The binder covers a stretch of β-strands and adjoining loops on its target, a bacterial DUF3224 domain-containing protein. This surface is rich in proline, methionine and alanine, with charged side chains among them. The binder, a 94-residue minibinder, meets it with its own strands and loops.

Target sequence: MTKRASGPFDVKLTPMAPESGAVEAAPGRMVLDKRFHGGLDATSQGQMLAVRTPVDGSAGYVAMERVSGTLDGRSGTFALQHSGTMTRGAPQLVITVVPDSGTGELTGLAGSMTIDIAPGGKHSYDFQYTLPDAP

Starting binder sequence: DDVNFEEYPNVDEEDLKKVPGLKEIVIELVREGRKKYPDYDLIEIAMLKDGDVVITFKDKDGNQAFILYVPKDKEYVEYEDDVKGPFMAVYRKR

Structure prediction before any mutation:
């Protein structure tokens, strides 16, 4: 049975230095730090790679992050992977649980997340997930 | 423009002084950033563990602009993050 957790989250981006010898077109690299509130009560750390094109509002990015805390009262960790595009301002994001990344009470976790960014840069998430039935 | 480093807890002015010219370069990059992003506020100056310095600007909508100075290479890189999705231009300036 699919369950849902939602709430606001805070995100801090920290740029990473380019690799030695990187050219201007090399992907940008960022560290991600997040604090989730609500049904997911957790922090995460991760990294993002992104490429922007000369066309305004067009870019692509991937990210990986490891989440630690509680999900609807269950303690553990899991990983999320992101694949996102922006096409002349129109975003498309896919964020899913890395298979078998759940630990502790989150063992067997699967799911997907959407994010919304409201006016003023306020971030929120909607995490749809499944867990194996309790023994 | 003078920078009040006491307002930015993730940087210690004394640590900047330990690297020749670094404090002056950071001040100049803040000045340049304010010119480039006139509708943004300076929200952070941070010295990273590796000695790089990040200068962060943010507007009322949550768009962010970053200047990362790499003292080892004496160059900086700019990053931008739009609220609708990440970002990016990477520029180097000697």
């Amino acid at each position: 049975m699919t369950k849902r957790a939602s709430g606001p989250f805070d995100v801090k981006l920290t740029p990473m230095a380019p690799e030695s010898g990187a050219v201007e077109a090399a992907p940008g690299r960022m560290v991600l730090d997040k604090r989730f509130h609500g049904g997911l009560d957790a922090t995460s750390q991760g990294q993002m790679l992104a490429v922007r094109t000369p066309v305004d509002g067009s870019a692509g990015y991937v990210a990986m992050e490891r989440v630690s805390g509680t999900l609807d009262g269950r303690s553990g960790t899991f990983a999320l992977q992101h694949s996102g595009t922006m096409t002349r301002g129109a975003p498309q994001l896919v964020i899913t649980v890395v298979p078998d990344s759940g630990t502790g009470e989150l063992t067997g976790l699967a799911g997907s997340m959407t994010i919304d960014i409201a006016p003023g840069g306020k971030h929120s998430y909607d995490f749809q997930y499944t867990l194996p039935d309790a023994p | 423009d003078d920078v009040n480093f006491e307002e930015y807890p993730n940087v210690d002015e004394e640590d900047l002084k330990k690297v020749p010219g670094l404090k002056e370069i950071v001040i100049e990059l803040v000045r340049e950033g304010r010119k480039k992003y006139p509708d943004y506020d300076l929200i952070e100056i941070a010295m990273l563990k590796d000695g790089d310095v990040v200068i962060t600007f943010k507007d009322k909508d949550g768009n962010q602009a970053f200047i990362l100075y790499v003292p080892k290479d004496k160059e900086y890189v700019e990053y931008e993050d739009d609220v609708k999705g990440p970002f990016m231009a990477v520029y180097r300036k000697r």

All structures and effects on binding described here are computed, and none has been measured. Each design mutates the incumbent, the best binder so far, and its mutations carry forward only if it takes the incumbent's place. Residues belong to the binder unless marked as the target's.

In the starting binder, loop residue Asp61 makes a backbone-to-backbone hydrogen bond with target Gly121, and loop residue Lys84 grazes target Met86 and Gly89. What do D61H and K84V do together?

Prediction: The design is predicted to bind more weakly, and it has no reliable modelled pose. A backbone bond does not require aspartate, so the cost may lie in altered loop shape or charge.

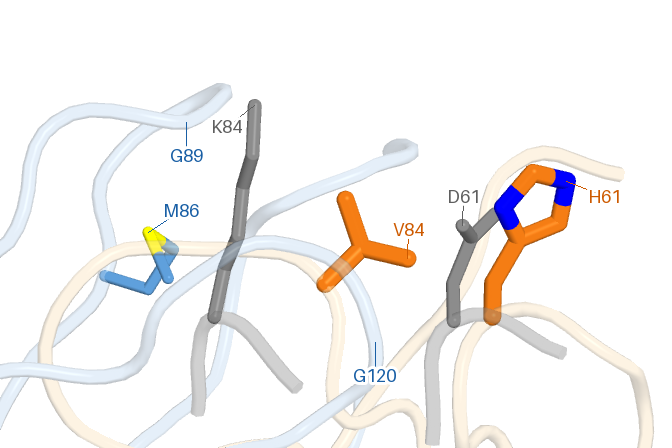
K84V and D61H are shown near target Met86, Gly89 and Gly120, with old side chains in gray, new ones in orange and target residues in blue. Here and below, any dashes link polar atoms that lie close in one sampled model; a bond that most other predictions lack is treated as absent in the text.

Gln64 in strand 3 lightly touches target Leu13, while Val90 in strand 5 brushes target Glu24 and Gly28. How does a design with Q64V and V90H fare?

Prediction: This pair is predicted to diminish binding greatly. The binder's placement becomes uncertain, and the faint original contacts do not explain so large a loss.

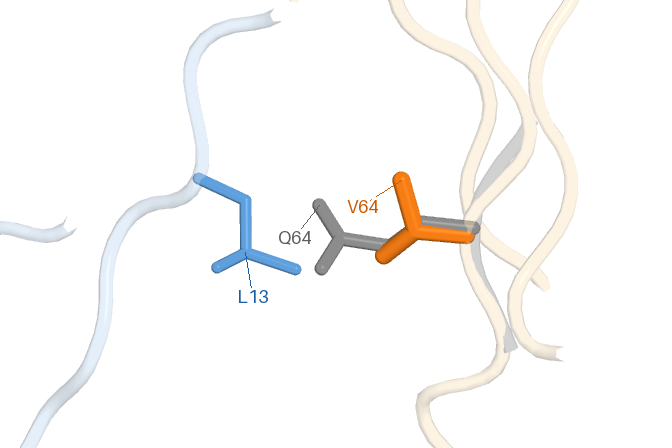
Q64V appears beside target Leu13, with the variant laid onto the incumbent's pose.

Leu68 in strand 3 rests against target Pro15, Met16 and Ala17, and loop residue Val83 just reaches target Ile117 and Gly121. What follows from L68F with V83D?

Prediction: The mutations are predicted to be very damaging, and no dependable pose emerges. Phenylalanine may crowd a site that fits leucine, or aspartate may be poorly suited to a nonpolar neighbor.

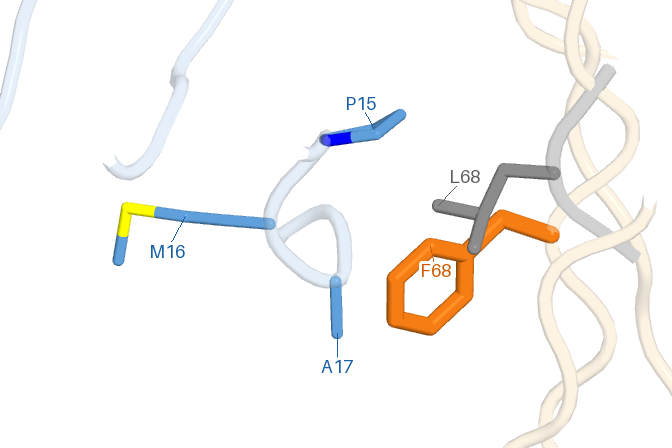
L68F is shown with target Pro15, Met16 and Ala17.

Glu44 in strand 1 forms a salt bridge with target Lys12, and loop residue Met88 lies against target Gly28. What happens when E44F and M88Y make both aromatic?

Prediction: The design is predicted to bind far more weakly. Its contacts are uncertain, but phenylalanine cannot form a salt bridge, so losing the charge pair is a plausible cause.

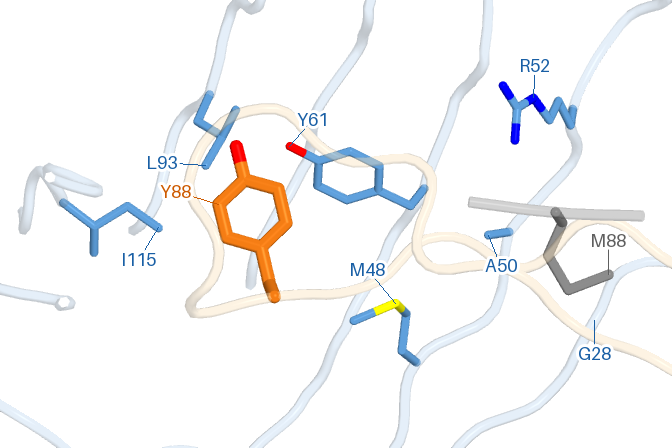
M88Y, overlaid on the incumbent's pose, is shown among target Gly28, Met48, Ala50, Arg52, Tyr61, Leu93 and Ile115.

Loop residue Asp82 pairs its charge with target Arg52. Arg92 in strand 5 leans on target Pro18 and hydrogen-bonds to the backbone of target Ala22. What is the effect of D82P and R92L?

Prediction: Together they are predicted to diminish binding, leaving the pose unresolved. Proline cannot keep the salt bridge and a leucine side chain cannot donate a hydrogen bond, so either loss could contribute.

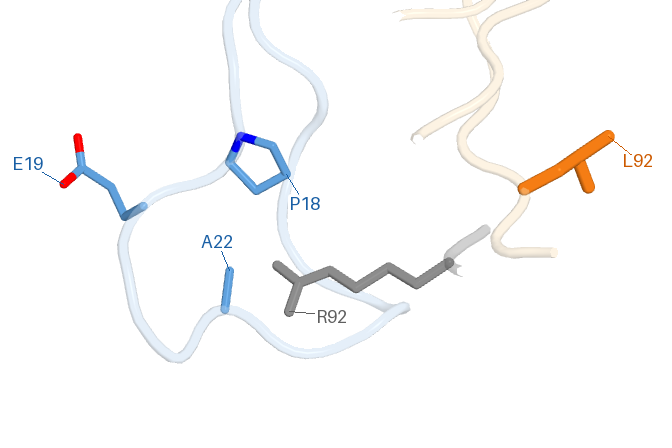
R92L is superimposed on the incumbent's pose beside target Pro18, Glu19 and Ala22.

Next to Asp61 and its backbone bond with target Gly121, Gly62 in strand 3 makes slight contact with target Gly120. How do D61L and G62S affect binding?

Prediction: They are predicted to be strongly damaging, and the binder cannot be placed with confidence. Aspartate and glycine both suit tight turns, so replacing them may distort the backbone that meets the target's loop.

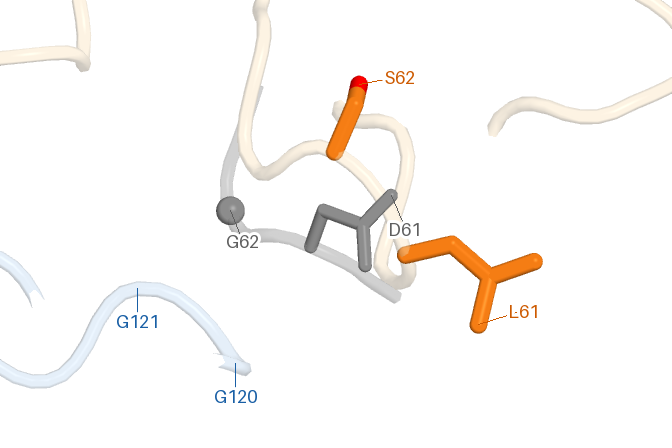
D61L and G62S are laid onto the incumbent's pose near target Gly120 and Gly121.

Met88 sits against target Gly28, and Tyr91 in strand 5 skims target Glu24. What comes of combining M88Y with Y91K?

Prediction: The pair is predicted to be tolerated, with binding about the same, so the incumbent stays. Tyr88 settles against target Arg52, and Lys91 grazes target Ala22 and Glu24. Since tyrosine can be accommodated here, E44F looks the likelier culprit in the earlier design containing M88Y.

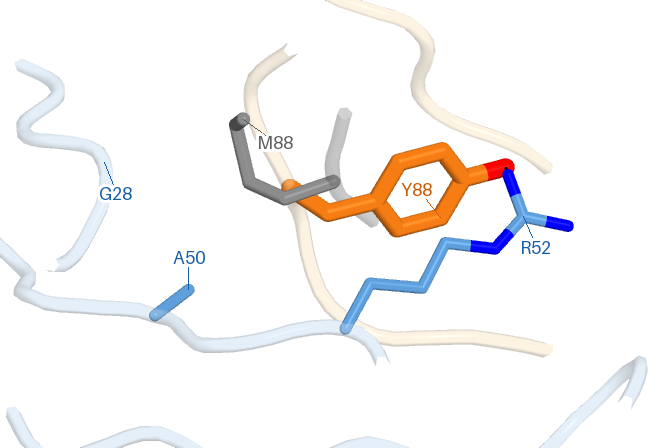
M88Y is shown with target Gly28, Ala50 and Arg52.

Glu44 pairs with target Lys12, while Val77 in strand 4 contacts target Pro18. How does the binder respond to E44W and V77I?

Prediction: It is predicted to bind much more weakly, with no trustworthy pose. Isoleucine adds only one carbon, whereas tryptophan removes a charge and adds considerable bulk, which makes position 44 the stronger suspect.

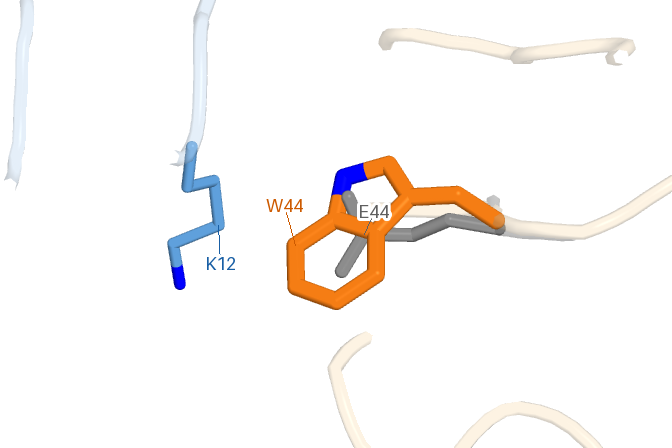
E44W is shown beside target Lys12.

Suppose E44W again replaces the partner of target Lys12, and Q64M changes the glutamine that brushes target Leu13. What is the result?

Prediction: This combination is predicted to diminish binding sharply, and its pose is also unsettled. A similar loss with a different companion mutation supports the inference that Glu44 matters.

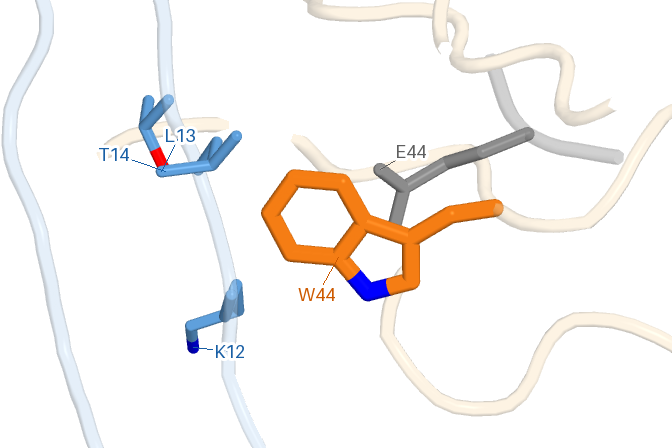
E44W appears with target Lys12, Leu13 and Thr14.

Val77 and Met88 present nonpolar side chains to target Pro18 and Gly28, respectively. What do V77L and M88D do?

Prediction: They are predicted to be highly damaging, and the new contacts cannot be established. Aspartate may be costly to bury on a largely nonpolar patch, and leucine may suit the strand less well than valine.

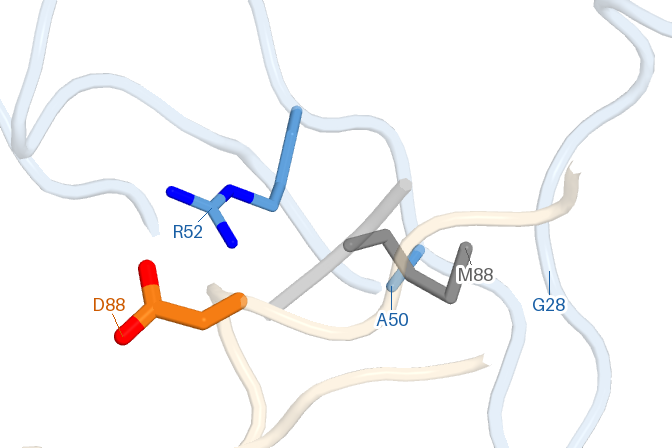
M88D is shown near target Gly28, Ala50 and Arg52.

Leu68 covers target Pro15, Met16 and Ala17, and Arg92 engages target Pro18 and Ala22. How does L68T with R92P compare with the incumbent?

Prediction: The design is predicted to bind far more weakly and lacks a convincing pose. Threonine offers less nonpolar surface than leucine, while proline removes arginine's reach and may disrupt strand 5.

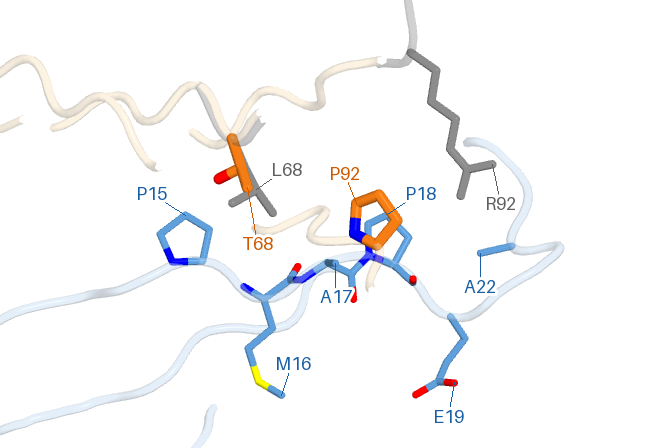
R92P and L68T are overlaid on the incumbent's pose with target Pro15, Met16, Ala17, Pro18, Glu19 and Ala22.

With Glu44 bridging to target Lys12 and Met88 resting on target Gly28, what is the effect of E44Y and M88Q?

Prediction: The mutations are predicted to diminish binding, and the binder's position is uncertain. Removing the charge opposite target Lys12 is again a likely cost, although the more polar glutamine may share the blame.

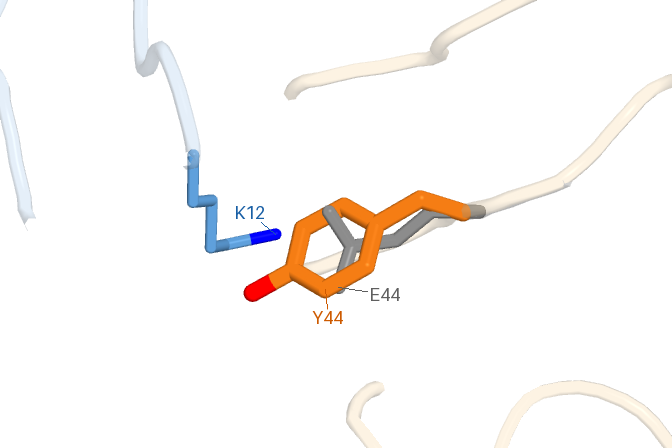
E44Y is laid onto the incumbent's pose next to target Lys12.

Val77 and Arg92 both contact target Pro18, and Arg92 also bonds to the backbone of target Ala22. What happens with V77Y and R92W?

Prediction: The design is predicted to bind far more tightly and becomes the incumbent. Tyr77 and Trp92 both lie against target Pro18, and Trp92 extends to target Val23 and Glu24. The pose shifts, bringing Val90 onto target Met30 and Ala50, and Tyr91 onto target Arg52. Aromatic faces associate well with proline rings, which may explain the gain, though neither mutation can be credited alone.

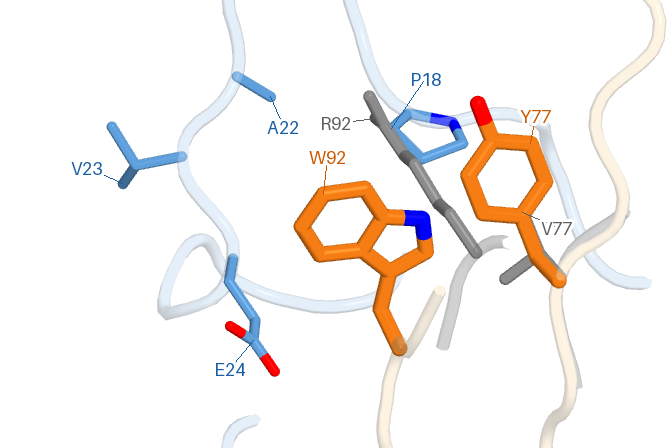
R92W and V77Y are shown with target Pro18, Ala22, Val23 and Glu24, with the old binder laid onto the new pose.

In this incumbent, Val83 grazes target Ile117, and Phe87 in the same loop nestles against target Tyr61, Thr85 and Met86. What do V83P and F87P do?

Prediction: The prolines are predicted to be damaging. Pro83 still grazes target Ile117, while Pro87 contacts target Met48. Pro86, Met88 and Val90 gain contacts with target Tyr61, Ala59 and Arg52, respectively, but Ala89 leaves target Arg52 and Val90 leaves target Met30 and Ala50. A stiffer loop without its aromatic ring probably fits this surface less well.

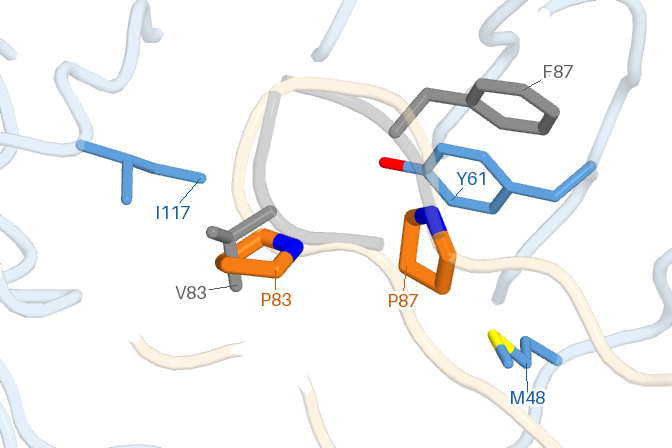
F87P and V83P appear with target Met48, Tyr61 and Ile117, with the old binder overlaid on the new pose.

Asp81 in strand 4 lies against target Leu13, and Tyr91 against target Arg52. How does a design with D81G and Y91W fare?

Prediction: It is predicted to bind about as tightly as the incumbent and is not carried forward. Gly81 has no stable target contact, Trp91 rests on target Glu24, and Val90 loses target Ala50. Either the lost contacts contribute little or the new one compensates.

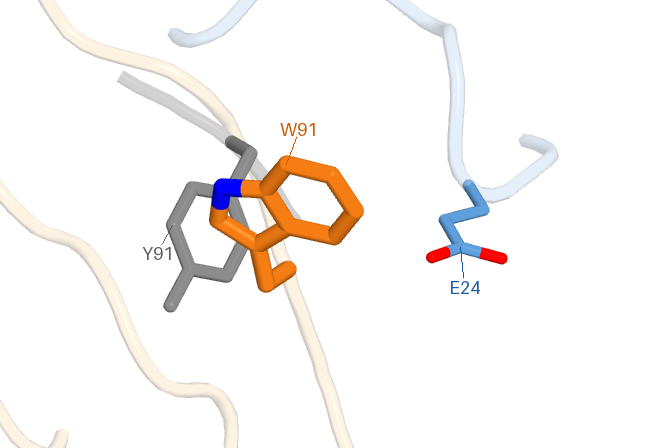
Y91W is shown beside target Glu24, with the old binder superimposed on the new pose.

Glu44 still forms its salt bridge with target Lys12, and Val54 in strand 2 presses on target Pro15. What follows from E44Y and V54T?

Prediction: The pair is predicted to diminish binding greatly. Tyr44 lies along target Lys12 and hydrogen-bonds to it, while Thr54 only skims target Pro15. A neutral hydrogen bond may be a poor substitute for the charge pair, and threonine's hydroxyl may suit the proline less than valine's methyl does.

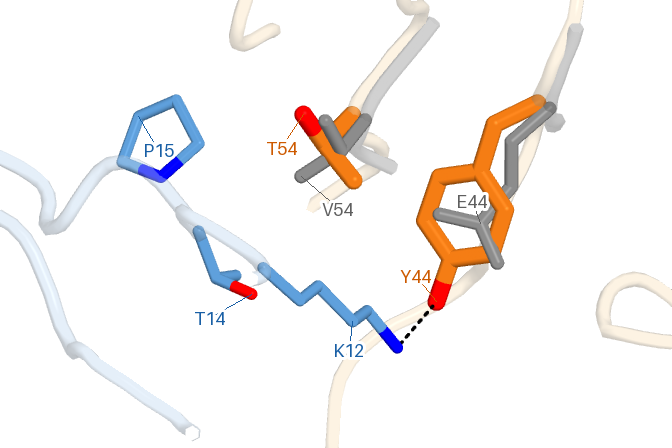
E44Y and V54T are shown with target Lys12, Thr14 and Pro15.

Met88 now contacts target Leu13 and Met48, and Trp92 covers target Pro18, Val23 and Glu24. What happens when M88V accompanies W92R, which restores the starting arginine?

Prediction: The mutations are predicted to be tolerated, leaving binding about level and the incumbent in place. The pose shifts, Val88 meets target Arg52, and Arg92 has no lasting target contact. Val90 loses target Met30 and Ala50, and Tyr91 loses target Arg52. The retained Tyr77 may therefore supply much of the earlier gain, unless Val88 offsets the loss of tryptophan.

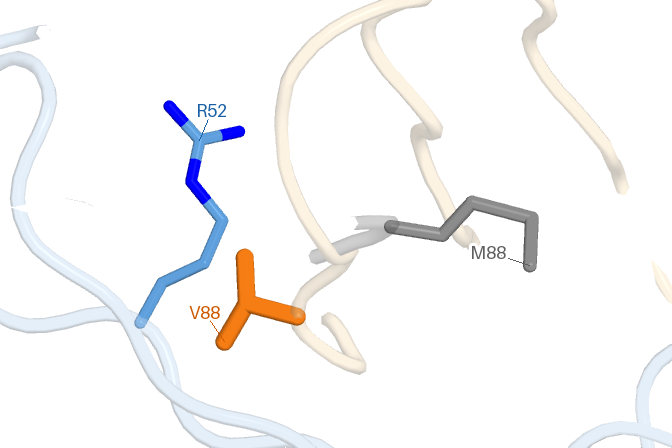
M88V appears beside target Arg52, with the old binder laid onto the new pose.

Neither Ala46 in strand 1 nor loop residue Asp73 touches the target consistently. What is the effect of A46E and D73R?

Prediction: They are predicted to boost binding, and this design becomes the incumbent. Glu46 takes over the salt bridge with target Lys12 from Glu44, and Arg73 hydrogen-bonds to the backbone of target Pro18. The longer side chains plausibly reach partners that the old ones could not, but their separate contributions are unknown.

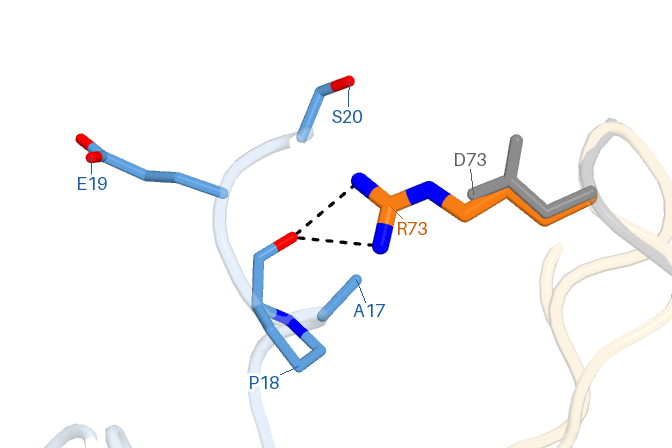
D73R is shown with target Ala17, Pro18, Glu19 and Ser20.

The best design overall carries A46E, D73R, V77Y and R92W. It is predicted to bind far more tightly than the starting binder, and its interface is modelled with confidence.

Final binder sequence: DDVNFEEYPNVDEEDLKKVPGLKEIVIELVREGRKKYPDYDLIEIEMLKDGDVVITFKDKDGNQAFILYVPKRKEYYEYEDDVKGPFMAVYWKR

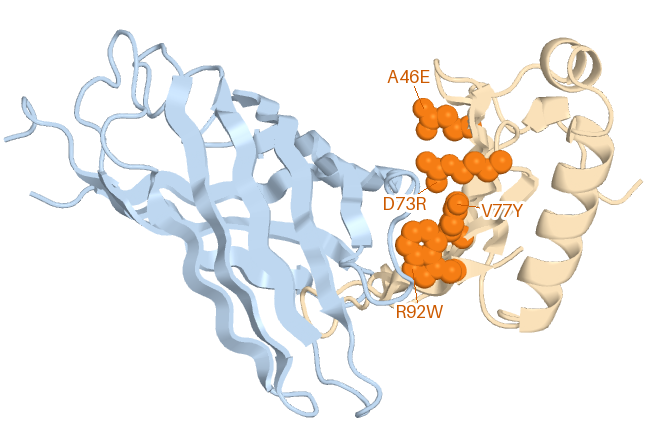
The whole final complex shows the target in pale blue and the binder in pale orange, with side chains that differ from the start as orange spheres.

For this target, the predictions favor aromatic side chains around target Pro18, with Tyr77 joined by Trp92, although the tryptophan appears replaceable when Val88 is present. They also favor an acidic partner for target Lys12, best supplied by Glu46 with Glu44 retained, together with Arg73 as a hydrogen-bond donor to the target's loop backbone.

In the modelled core, Val54, Phe66, Leu68 and Tyr79 surround target Pro15 with nonpolar and aromatic surface. Met88 covers target Met30, Met48 and Ala50, while Glu80, Phe87 and Tyr91 engage target Arg52. Positions 81, 88 and 91 appear to allow some variation.

Because every design pairs mutations, the cautions remain inferences. The predictions argue against aromatics at position 44 when it provides the salt bridge, threonine at 54, phenylalanine or threonine at 68, aspartate at 88, proline at 82, 83, 87 or 92, and changes to Asp61 and Gly62, where backbone meets backbone.